Nanobody variants against a DUF1326 domain-containing protein

Target, a DUF1326 domain-containing protein: MCGGAMAHDATPAAATPQGWTYPFSCCSGYDCREVPDDWIVEGRDGYRVVISDELIPMSDTRIKQSPDGRFHWCSVAGANDGKTICLFAPPRGM

Starting nanobody, numbered sequentially along the chain: EVQLVESGGGLVQAGGSLRLFCAASGFTTSDHPMAWLRQAPGKRREWVAYITREGPSYYADSVRDRFTISRDNAKNTVSLQMNSLKPEDTAIYFCAALTRPRITYSLEEDGFDHWGQGTQVTVSS

Folding the sequences together gives this model.
């Protein structure tokens, strides 16, 4: 849930620079952005978002397959310390 | 050739402080994430601190609020300030880097491709 951030209900999904758009369920618009790949650490228990110190288990439905192969992170109010709304991750691999 | 050389280890009383340094050559530390890991006697190497290319850092729960990782781009070094040291912090401390391209990063020991020889930190009670 977008922790009290009602703005996504009134704002259409924002397009990424790669030409796709964040789903409305990800509280699109100003909550989401591409993040540096070293902000996301993969472990046995899931992804950890370094800047917010949040563990997102691999089975968590907030994890989405990234359409462009890059990490995109949607957080409450777009804040670096906000809870994750969606995490777009590249296919798991090397 | 990539080299990492740790320094600053030593013997310190519980509650004391030490600052470790990692001098890097063969690459620029600001181009790659860097970490400090430690190995206590009879244990596996475990990470303690991680710093991203642009500066945000992340810490193991056991050292959070006591240790600070930082980078000095002018000297091409990474450092670890260790405060409020406990006997449990006794270990060989290693500086580590991942310089090969990766889709994702890991803090497990196999997530890094370069290591220093380590510096001993001993905390007496």
């Amino acid at each position: 849930m977008c922790g009290g951030a009602m703005a996504h209900d009134a704002t259409p999904a924002a397009a990424t620079p790669q030409g796709w758009t964040y789903p409305f369920s990800c509280c699109s618009g100003y909550d989401c952005r591409e993040v540096p790949d070293d902000w996301i650490v993969e472990g046995r228990d899931g992804y950890r978002v370094v800047i917010s110190d949040e563990l997102i288990p691999m089975s968590d439905t907030r994890i989405k397959q990234s359409p462009d192969g890059r990490f995109h992170w949607c957080s409450v109010a777009g804040a670096n310390d906000g809870k994750t709304i969606c995490l777009f991750a590249p296919p798991r691999g090397m | 050739e990539v080299q990492l050389v740790e320094s600053g280890g030593g013997l310190v009383q519980a509650g004391g402080s030490l600052r470790l340094f990692c001098a890097a050559s063969g690459f620029t530390t600001s181009d790659h994430p860097m970490a400090w890991l430690r190995q206590a006697p009879g244990k596996r190497r475990e990470w303690v601190a991680y710093i991203t290319r642009e500066g945000p850092s992340y810490y193991a729960d056991s050292v959070r609020d006591r240790f600070t990782i930082s980078r000095d781009n002018a000297k091409n070094t990474v450092s670890l300030q260790m405060n409020s040291l406990k006997p449990e912090d006794t270990a060989i401390y290693f500086c580590a880097a991942l310089t090969r391209p990766r889709i994702t990063y890991s803090l497990e020991e196999d997530g890094f491709d370069h290591w220093g020889q380590g510096t001993q930190v001993t905390v007496s009670s």

All structures and binding outcomes here are computed predictions, and none has been measured.

1. Leucine in place of Tyr58, in CDR2 of the starting binder, gives a large predicted gain. Tyrosine lies against target Arg48, Val50 and Asp53 and hydrogen-bonds to the charged ones; leucine keeps these neighbours without the bonds. In CDR3, binder Leu107 gains a backbone hydrogen bond with target Glu42, while binder Thr104 loses its bond to that residue. A compact nonpolar side chain may let the whole interface settle better. This variant becomes the template, the design on which further swaps are made.

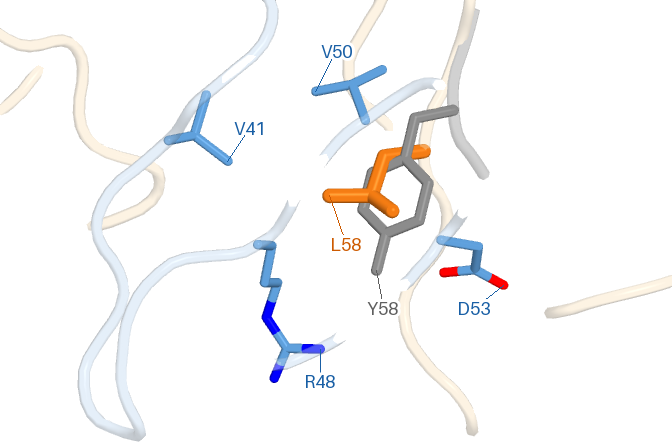
Leucine in place of Tyr58, with the old side chain gray, the new one orange, and target Val41, Arg48, Val50 and Asp53 blue. Dashes in these pictures mark polar contacts in a single prediction; only those that persist from model to model count as bonds in the text.

2. With leucine in place of Ile103 and aspartate in place of Glu108, both in CDR3, the design ranks about level with the template. Isoleucine rests on target Pro90 and Met94, whereas leucine only grazes the surface. The shorter aspartate gives up glutamate's salt bridge and hydrogen bond to target Arg44. These losses carry no evident net cost, which suggests the salt bridge is dispensable. Neither swap is kept.

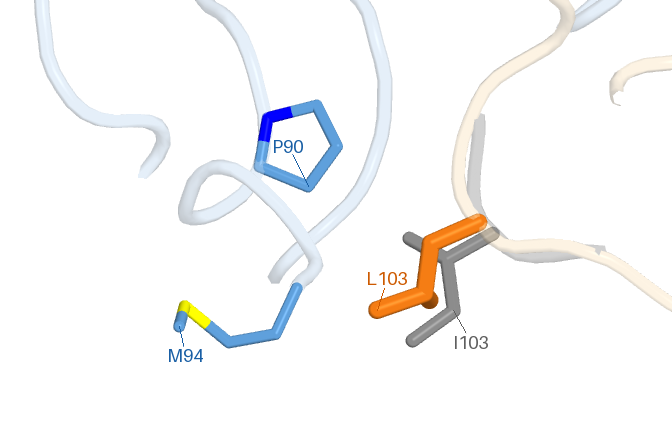
Leucine in place of Ile103, shown with target Pro90 and Met94.

3. Valine in place of Ile103 and arginine in place of Tyr105 are together disfavored by the calculation. Valine stays on target Pro90 and adds a backbone hydrogen bond with target Met94. Arginine retains tyrosine's contacts, reaches target Val41 and forms a salt bridge with target Asp37. However, binder Arg53 no longer lies closely against target Asp38, and binder Ser106 loses its hydrogen bond to the backbone of target Glu42. Those losses may outweigh the new bonds, and the template stands.

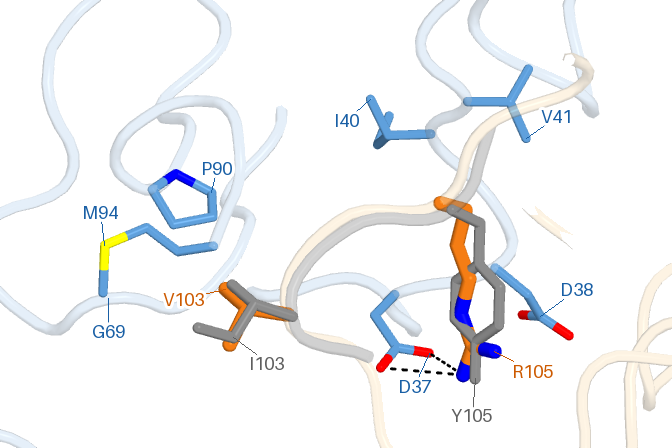
Arginine in place of Tyr105 and valine in place of Ile103, with target Asp37, Asp38, Ile40, Val41, Gly69, Pro90 and Met94.

4. Asparagine in place of Leu58 ranks lower than the template. It hydrogen-bonds to target Asp53 and the backbone of target Val50, but gives up leucine's close fit against target Arg48 and Val50. The backbone bond between binder Leu107 and target Glu42 also goes. As with tyrosine, hydrogen bonding at this position seems to be worth less than a good nonpolar fit. Leucine stays.

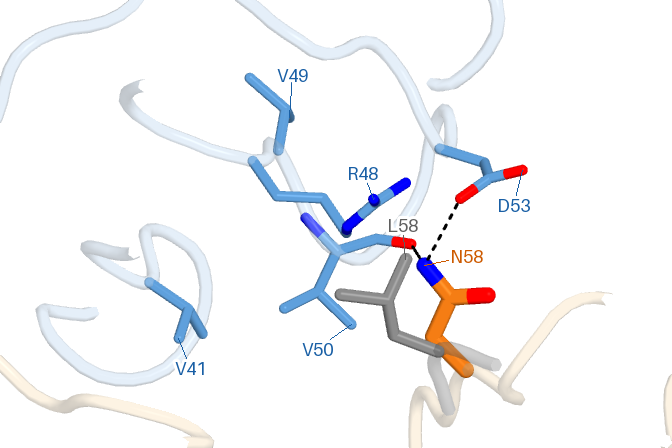
Asparagine in place of Leu58, beside target Val41, Arg48, Val49, Val50 and Asp53.

5. This step puts phenylalanine in place of Thr29, in CDR1, and leucine in place of Ile103, and the calculation favors the pair. Neither residue at position 29 makes lasting contact with the target. Leucine keeps isoleucine's contact with target Pro90 and drops the one with target Met94. The contacts do not explain the result, and neither swap can be credited alone. Both enter the template.

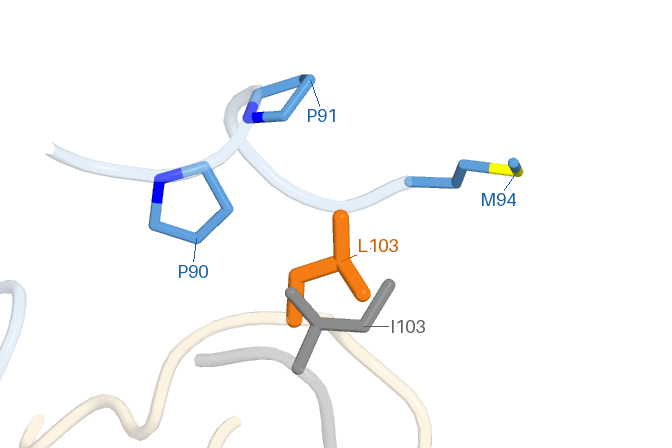
Leucine in place of Ile103, near target Pro90, Pro91 and Met94.

6. Isoleucine in place of Glu108 ranks higher. It lies along target Gly43 and Arg44 as glutamate does, without the salt bridge or hydrogen bond. Nearby, binder Thr104 meets target Val41, and binder Arg102 forms a salt bridge with target Glu42, though it also nears the like charge of target Arg92. Covering the glycine and the arginine's aliphatic stem may matter more here than pairing charges. The swap is carried forward.

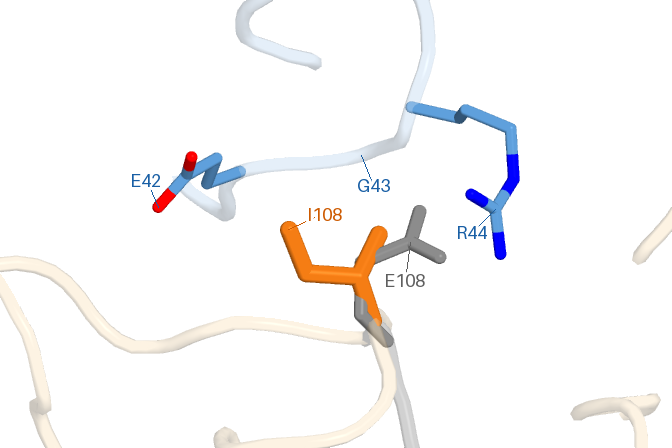
Isoleucine in place of Glu108, alongside target Glu42, Gly43 and Arg44.

7. Isoleucine in place of Thr52, in CDR2, with phenylalanine in place of Tyr105 gives a large predicted loss. Both keep their predecessors' contacts, position 52 with target Asp38 and Val50, and position 105 with target Asp37, Asp38 and Glu42. Binder Arg100 and Arg102, however, lose their respective salt bridges to target Asp37 and Glu42. Each swap removes a hydroxyl beside an acidic patch, a plausible cost that this step cannot divide between them. The template is unchanged.

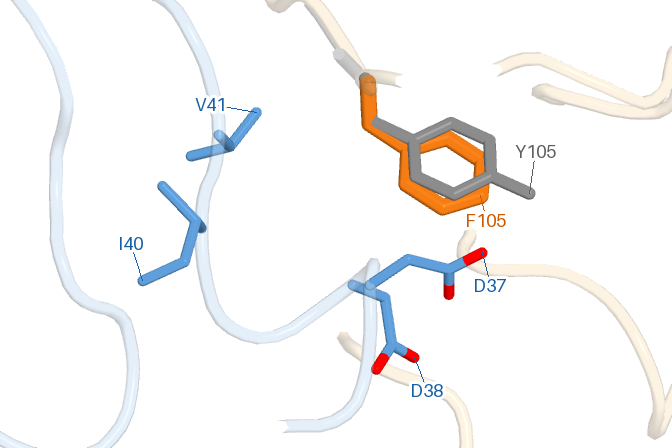
Phenylalanine in place of Tyr105, with target Asp37, Asp38, Ile40 and Val41.

8. Asparagine in place of Thr52 is strongly disfavored by the calculation. The nanobody is modelled in a different pose, where position 52 leaves target Asp38 and Val50 to touch target Cys27 and hydrogen-bond to the backbone of target Ser25. The longer, more polar amide may fit the original site poorly, so the new bond is best read as a sign of displacement. Threonine stays.

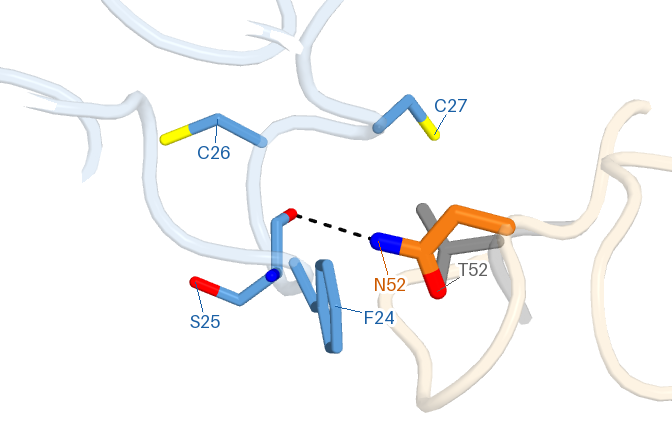
Asparagine in place of Thr52, with the old binder laid onto the new pose near target Phe24, Ser25, Cys26 and Cys27.

9. Alanine in place of Thr52 leaves the ranking essentially unchanged. It still touches target Asp38 but no longer reaches target Val50, while binder Pro56 picks up contact with target Trp39 and Val50. Threonine's hydroxyl therefore appears unnecessary, and a neighbour may compensate for the lost bulk. The template keeps threonine.

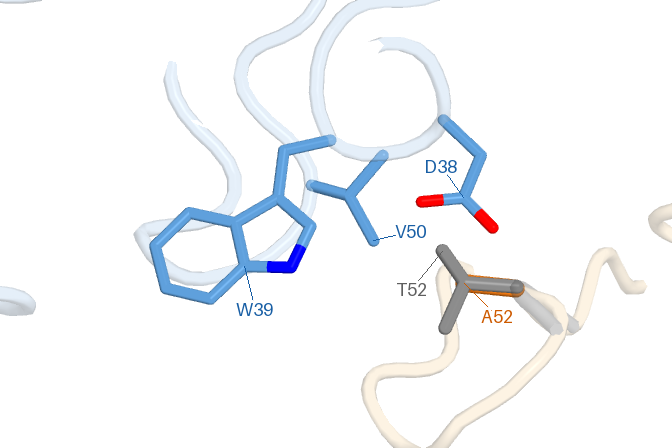
Alanine in place of Thr52, beside target Asp38, Trp39 and Val50.

10. A variant with isoleucine in place of Tyr105 and aspartate in place of Ile108 ranks far lower. Position 105 keeps its backbone bond to target Glu42 but trades contact with target Asp37 for Val41. Aspartate loses isoleucine's hold on target Gly43 and Arg44, and the salt bridges of binder Arg100 and Arg102 disappear. Removing the aromatic ring, uncovering the target loop, or both could be responsible. Neither swap is retained.

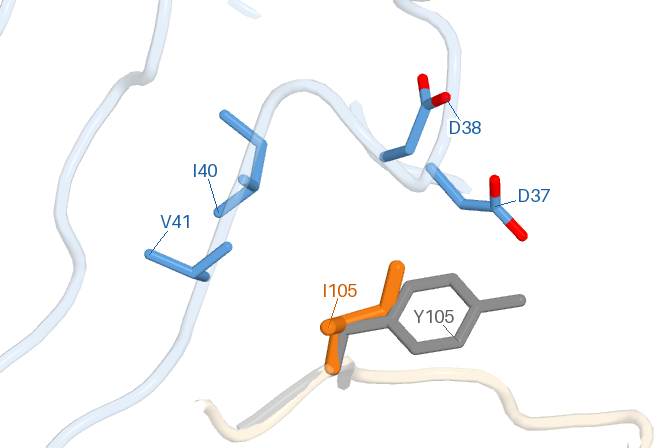
Isoleucine in place of Tyr105, with target Asp37, Asp38, Ile40 and Val41.

11. Aspartate in place of Ser57, in CDR2, and aspartate in place of Thr104, in CDR3, bring a large predicted loss. Position 57 only brushes target Val50 either way. Threonine sits among target Val41, Tyr47 and Phe71, whereas its replacement finds no stable partner, and binder Arg53 and Tyr105 loosen against target Asp38. A carboxylate is costly to bury among nonpolar groups, which may explain the result, although the swap at 57 could contribute. Both are set aside.

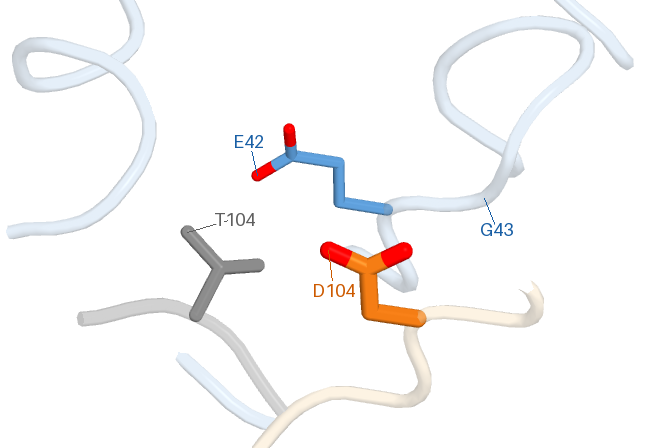
Aspartate in place of Thr104, with the old binder laid onto the new pose near target Glu42 and Gly43.

12. Phenylalanine in place of Tyr105, combined with aspartate in place of Ile108, is heavily disfavored by the calculation. Phenylalanine preserves tyrosine's contacts, but aspartate leaves target Gly43 and only skims target Arg44 despite their opposite charges. Binder Arg100 and Arg102 lose their salt bridges, as in steps 7 and 10. All of these steps replace Tyr105, so it may help organize CDR3, though it is never changed alone. The template holds.

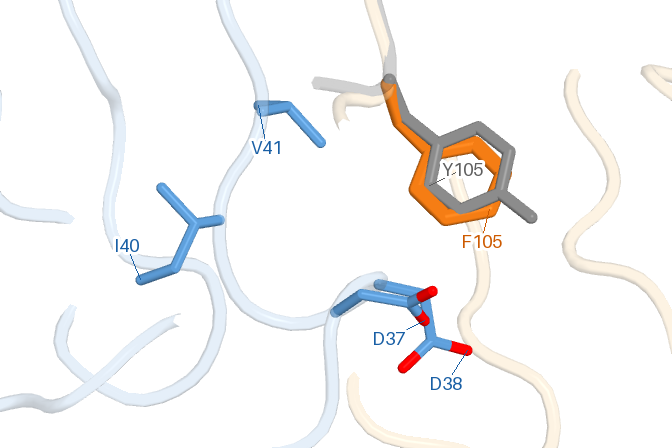
Phenylalanine in place of Tyr105, next to target Asp37, Asp38, Ile40 and Val41.

13. Isoleucine in place of Thr52, now by itself, ranks lower. It touches target Asp38 and Val50 just as threonine does, but binder Thr104 loses contact with target Val41. Since alanine is tolerated, added bulk is a likelier cause than the missing hydroxyl. The drop is smaller than in step 7, which suggests that phenylalanine at 105 adds to the cost there. The swap is not kept.

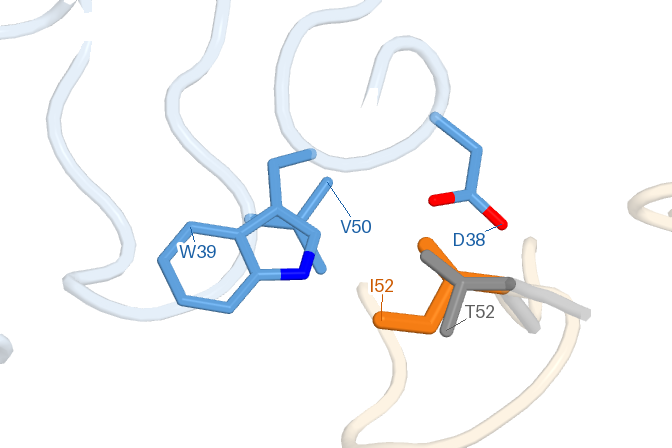
Isoleucine in place of Thr52, with target Asp38, Trp39 and Val50.

14. Serine in place of Thr104 produces no clear predicted gain or loss. Lacking threonine's methyl group, it keeps contact with target Phe71 but not with target Val41 or Tyr47. Read alongside step 11, this suggests that a small, uncharged residue is enough here, even without filling the site. Threonine remains in the template.

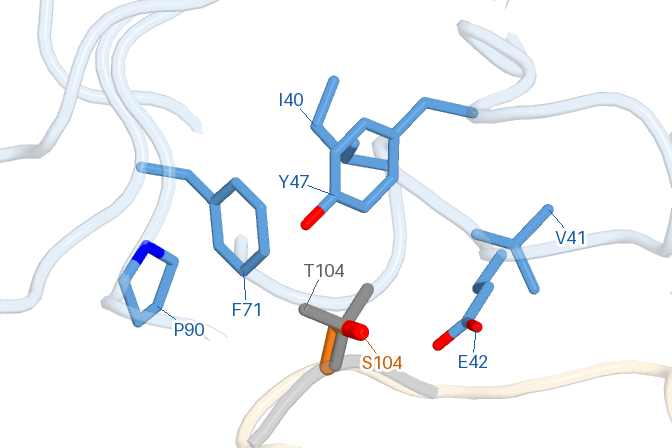
Serine in place of Thr104, among target Ile40, Val41, Glu42, Tyr47, Phe71 and Pro90.

15. With asparagine in place of Leu107, in CDR3, the design ranks far lower. Leucine covers target Val41 and pairs its backbone with that of target Glu42. The variant adopts another pose, in which asparagine makes only glancing contact with target Ala79 and Asp81. The side chains are broadly similar in shape, so leucine's nonpolar character is probably what helps seat the loop on this target strand. Leucine is retained.

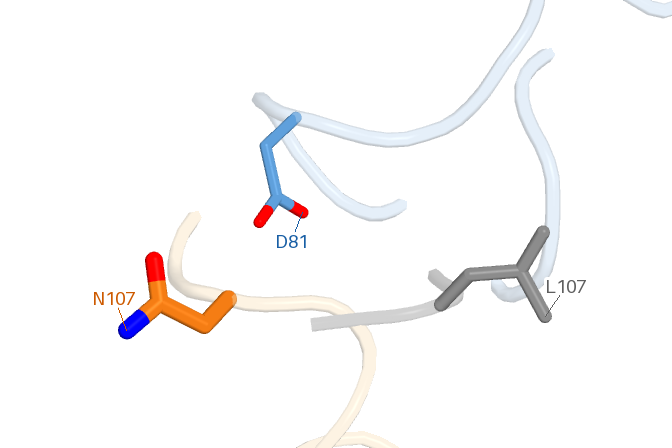
Asparagine in place of Leu107, with the old binder laid onto the new pose near target Asp81.

16. Glutamate in place of Leu107 gives a large predicted loss. The pose shifts, and glutamate lies against target Arg44, without leucine's contact with target Val41 or its backbone bond to target Glu42. Binder Ile108 moves onto that valine, evidently without making up the difference. Both a neutral polar residue and a charged one fare poorly at 107, supporting the idea of a hydrophobic anchor. The template is left as it is.

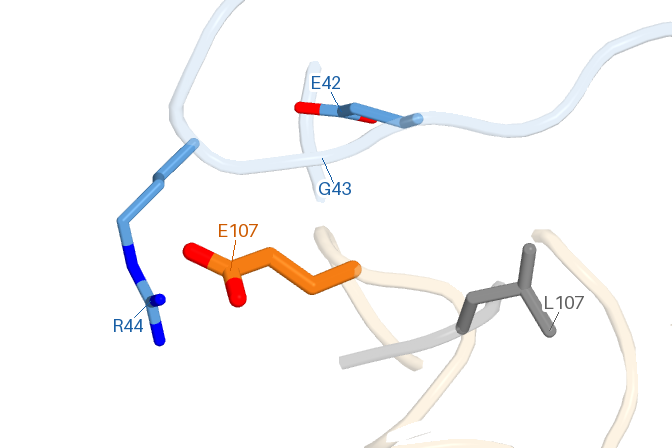
Glutamate in place of Leu107, with the old binder laid onto the new pose near target Glu42, Gly43 and Arg44.

17. Proline in place of Ser106, in CDR3, is strongly disfavored by the calculation. Serine touches target Val41 and Glu42 only lightly, and proline has no persistent contact. Yet the pose shifts, and binder Arg100 and Arg102 lose their salt bridges. Position 106 lies between the residues whose backbones bond to target Glu42, so proline, with its rigid ring and missing amide hydrogen, probably distorts that pairing. Serine stays.

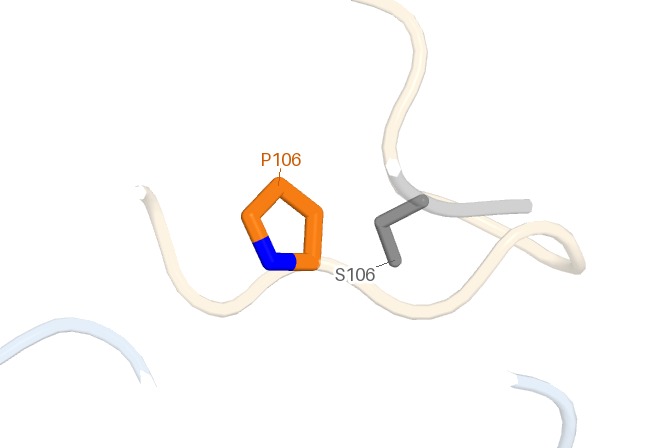
Proline in place of Ser106, with the old binder laid onto the new pose and no target residue close enough to be drawn.

The best design overall is the template from step 6. It carries Phe29, Leu58, Leu103 and Ile108, ranks far higher than the start, and has a confidently predicted interface.

Final nanobody: EVQLVESGGGLVQAGGSLRLFCAASGFTFSDHPMAWLRQAPGKRREWVAYITREGPSLYADSVRDRFTISRDNAKNTVSLQMNSLKPEDTAIYFCAALTRPRLTYSLIEDGFDHWGQGTQVTVSS

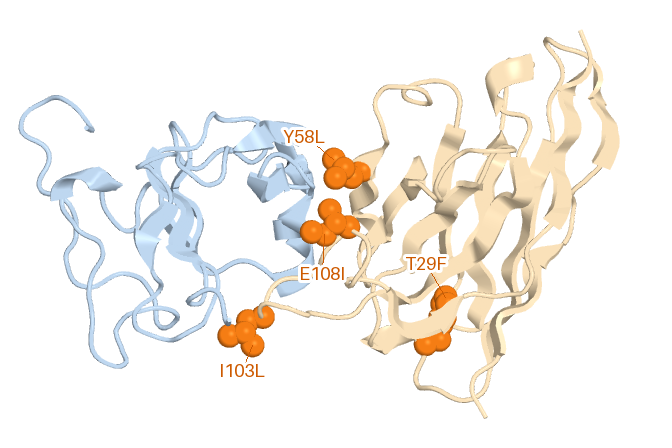
The whole final complex, with the target pale blue, the binder pale orange, and the side chains that differ from the start as orange spheres.

Against this target, the predictions favor a CDR3 that runs along target Val41 to Arg44, with the backbones of binder Tyr105 and Leu107 bonded to target Glu42. Within that binder loop they favor a small, uncharged residue at 104, a backbone unconstrained by proline at 106, and hydrophobic side chains at 107 and 108. Tyrosine appears preferable at 105, although that evidence comes from paired swaps, and binder Phe29 and Leu103 are supported only as a pair.

In CDR2, the calculation favors leucine at 58 over the hydrogen-bonding tyrosine or asparagine, and a small residue, threonine or alanine, at 52. The target's acidic residues are met in the final model by binder arginines: Arg53 at target Asp37 and Asp38, Arg100 at target Asp37, Arg102 at target Glu42, and framework Arg64 at target Asp53. No swap tests these arginines directly.

The predictions argue against polar or charged residues at binder position 107, proline at 106, larger side chains at 52 and, less certainly, aspartate at 104 or 108. Even beside charged target residues, as at binder positions 58 and 108, they favor a well-fitted nonpolar side chain over a direct hydrogen bond or salt bridge.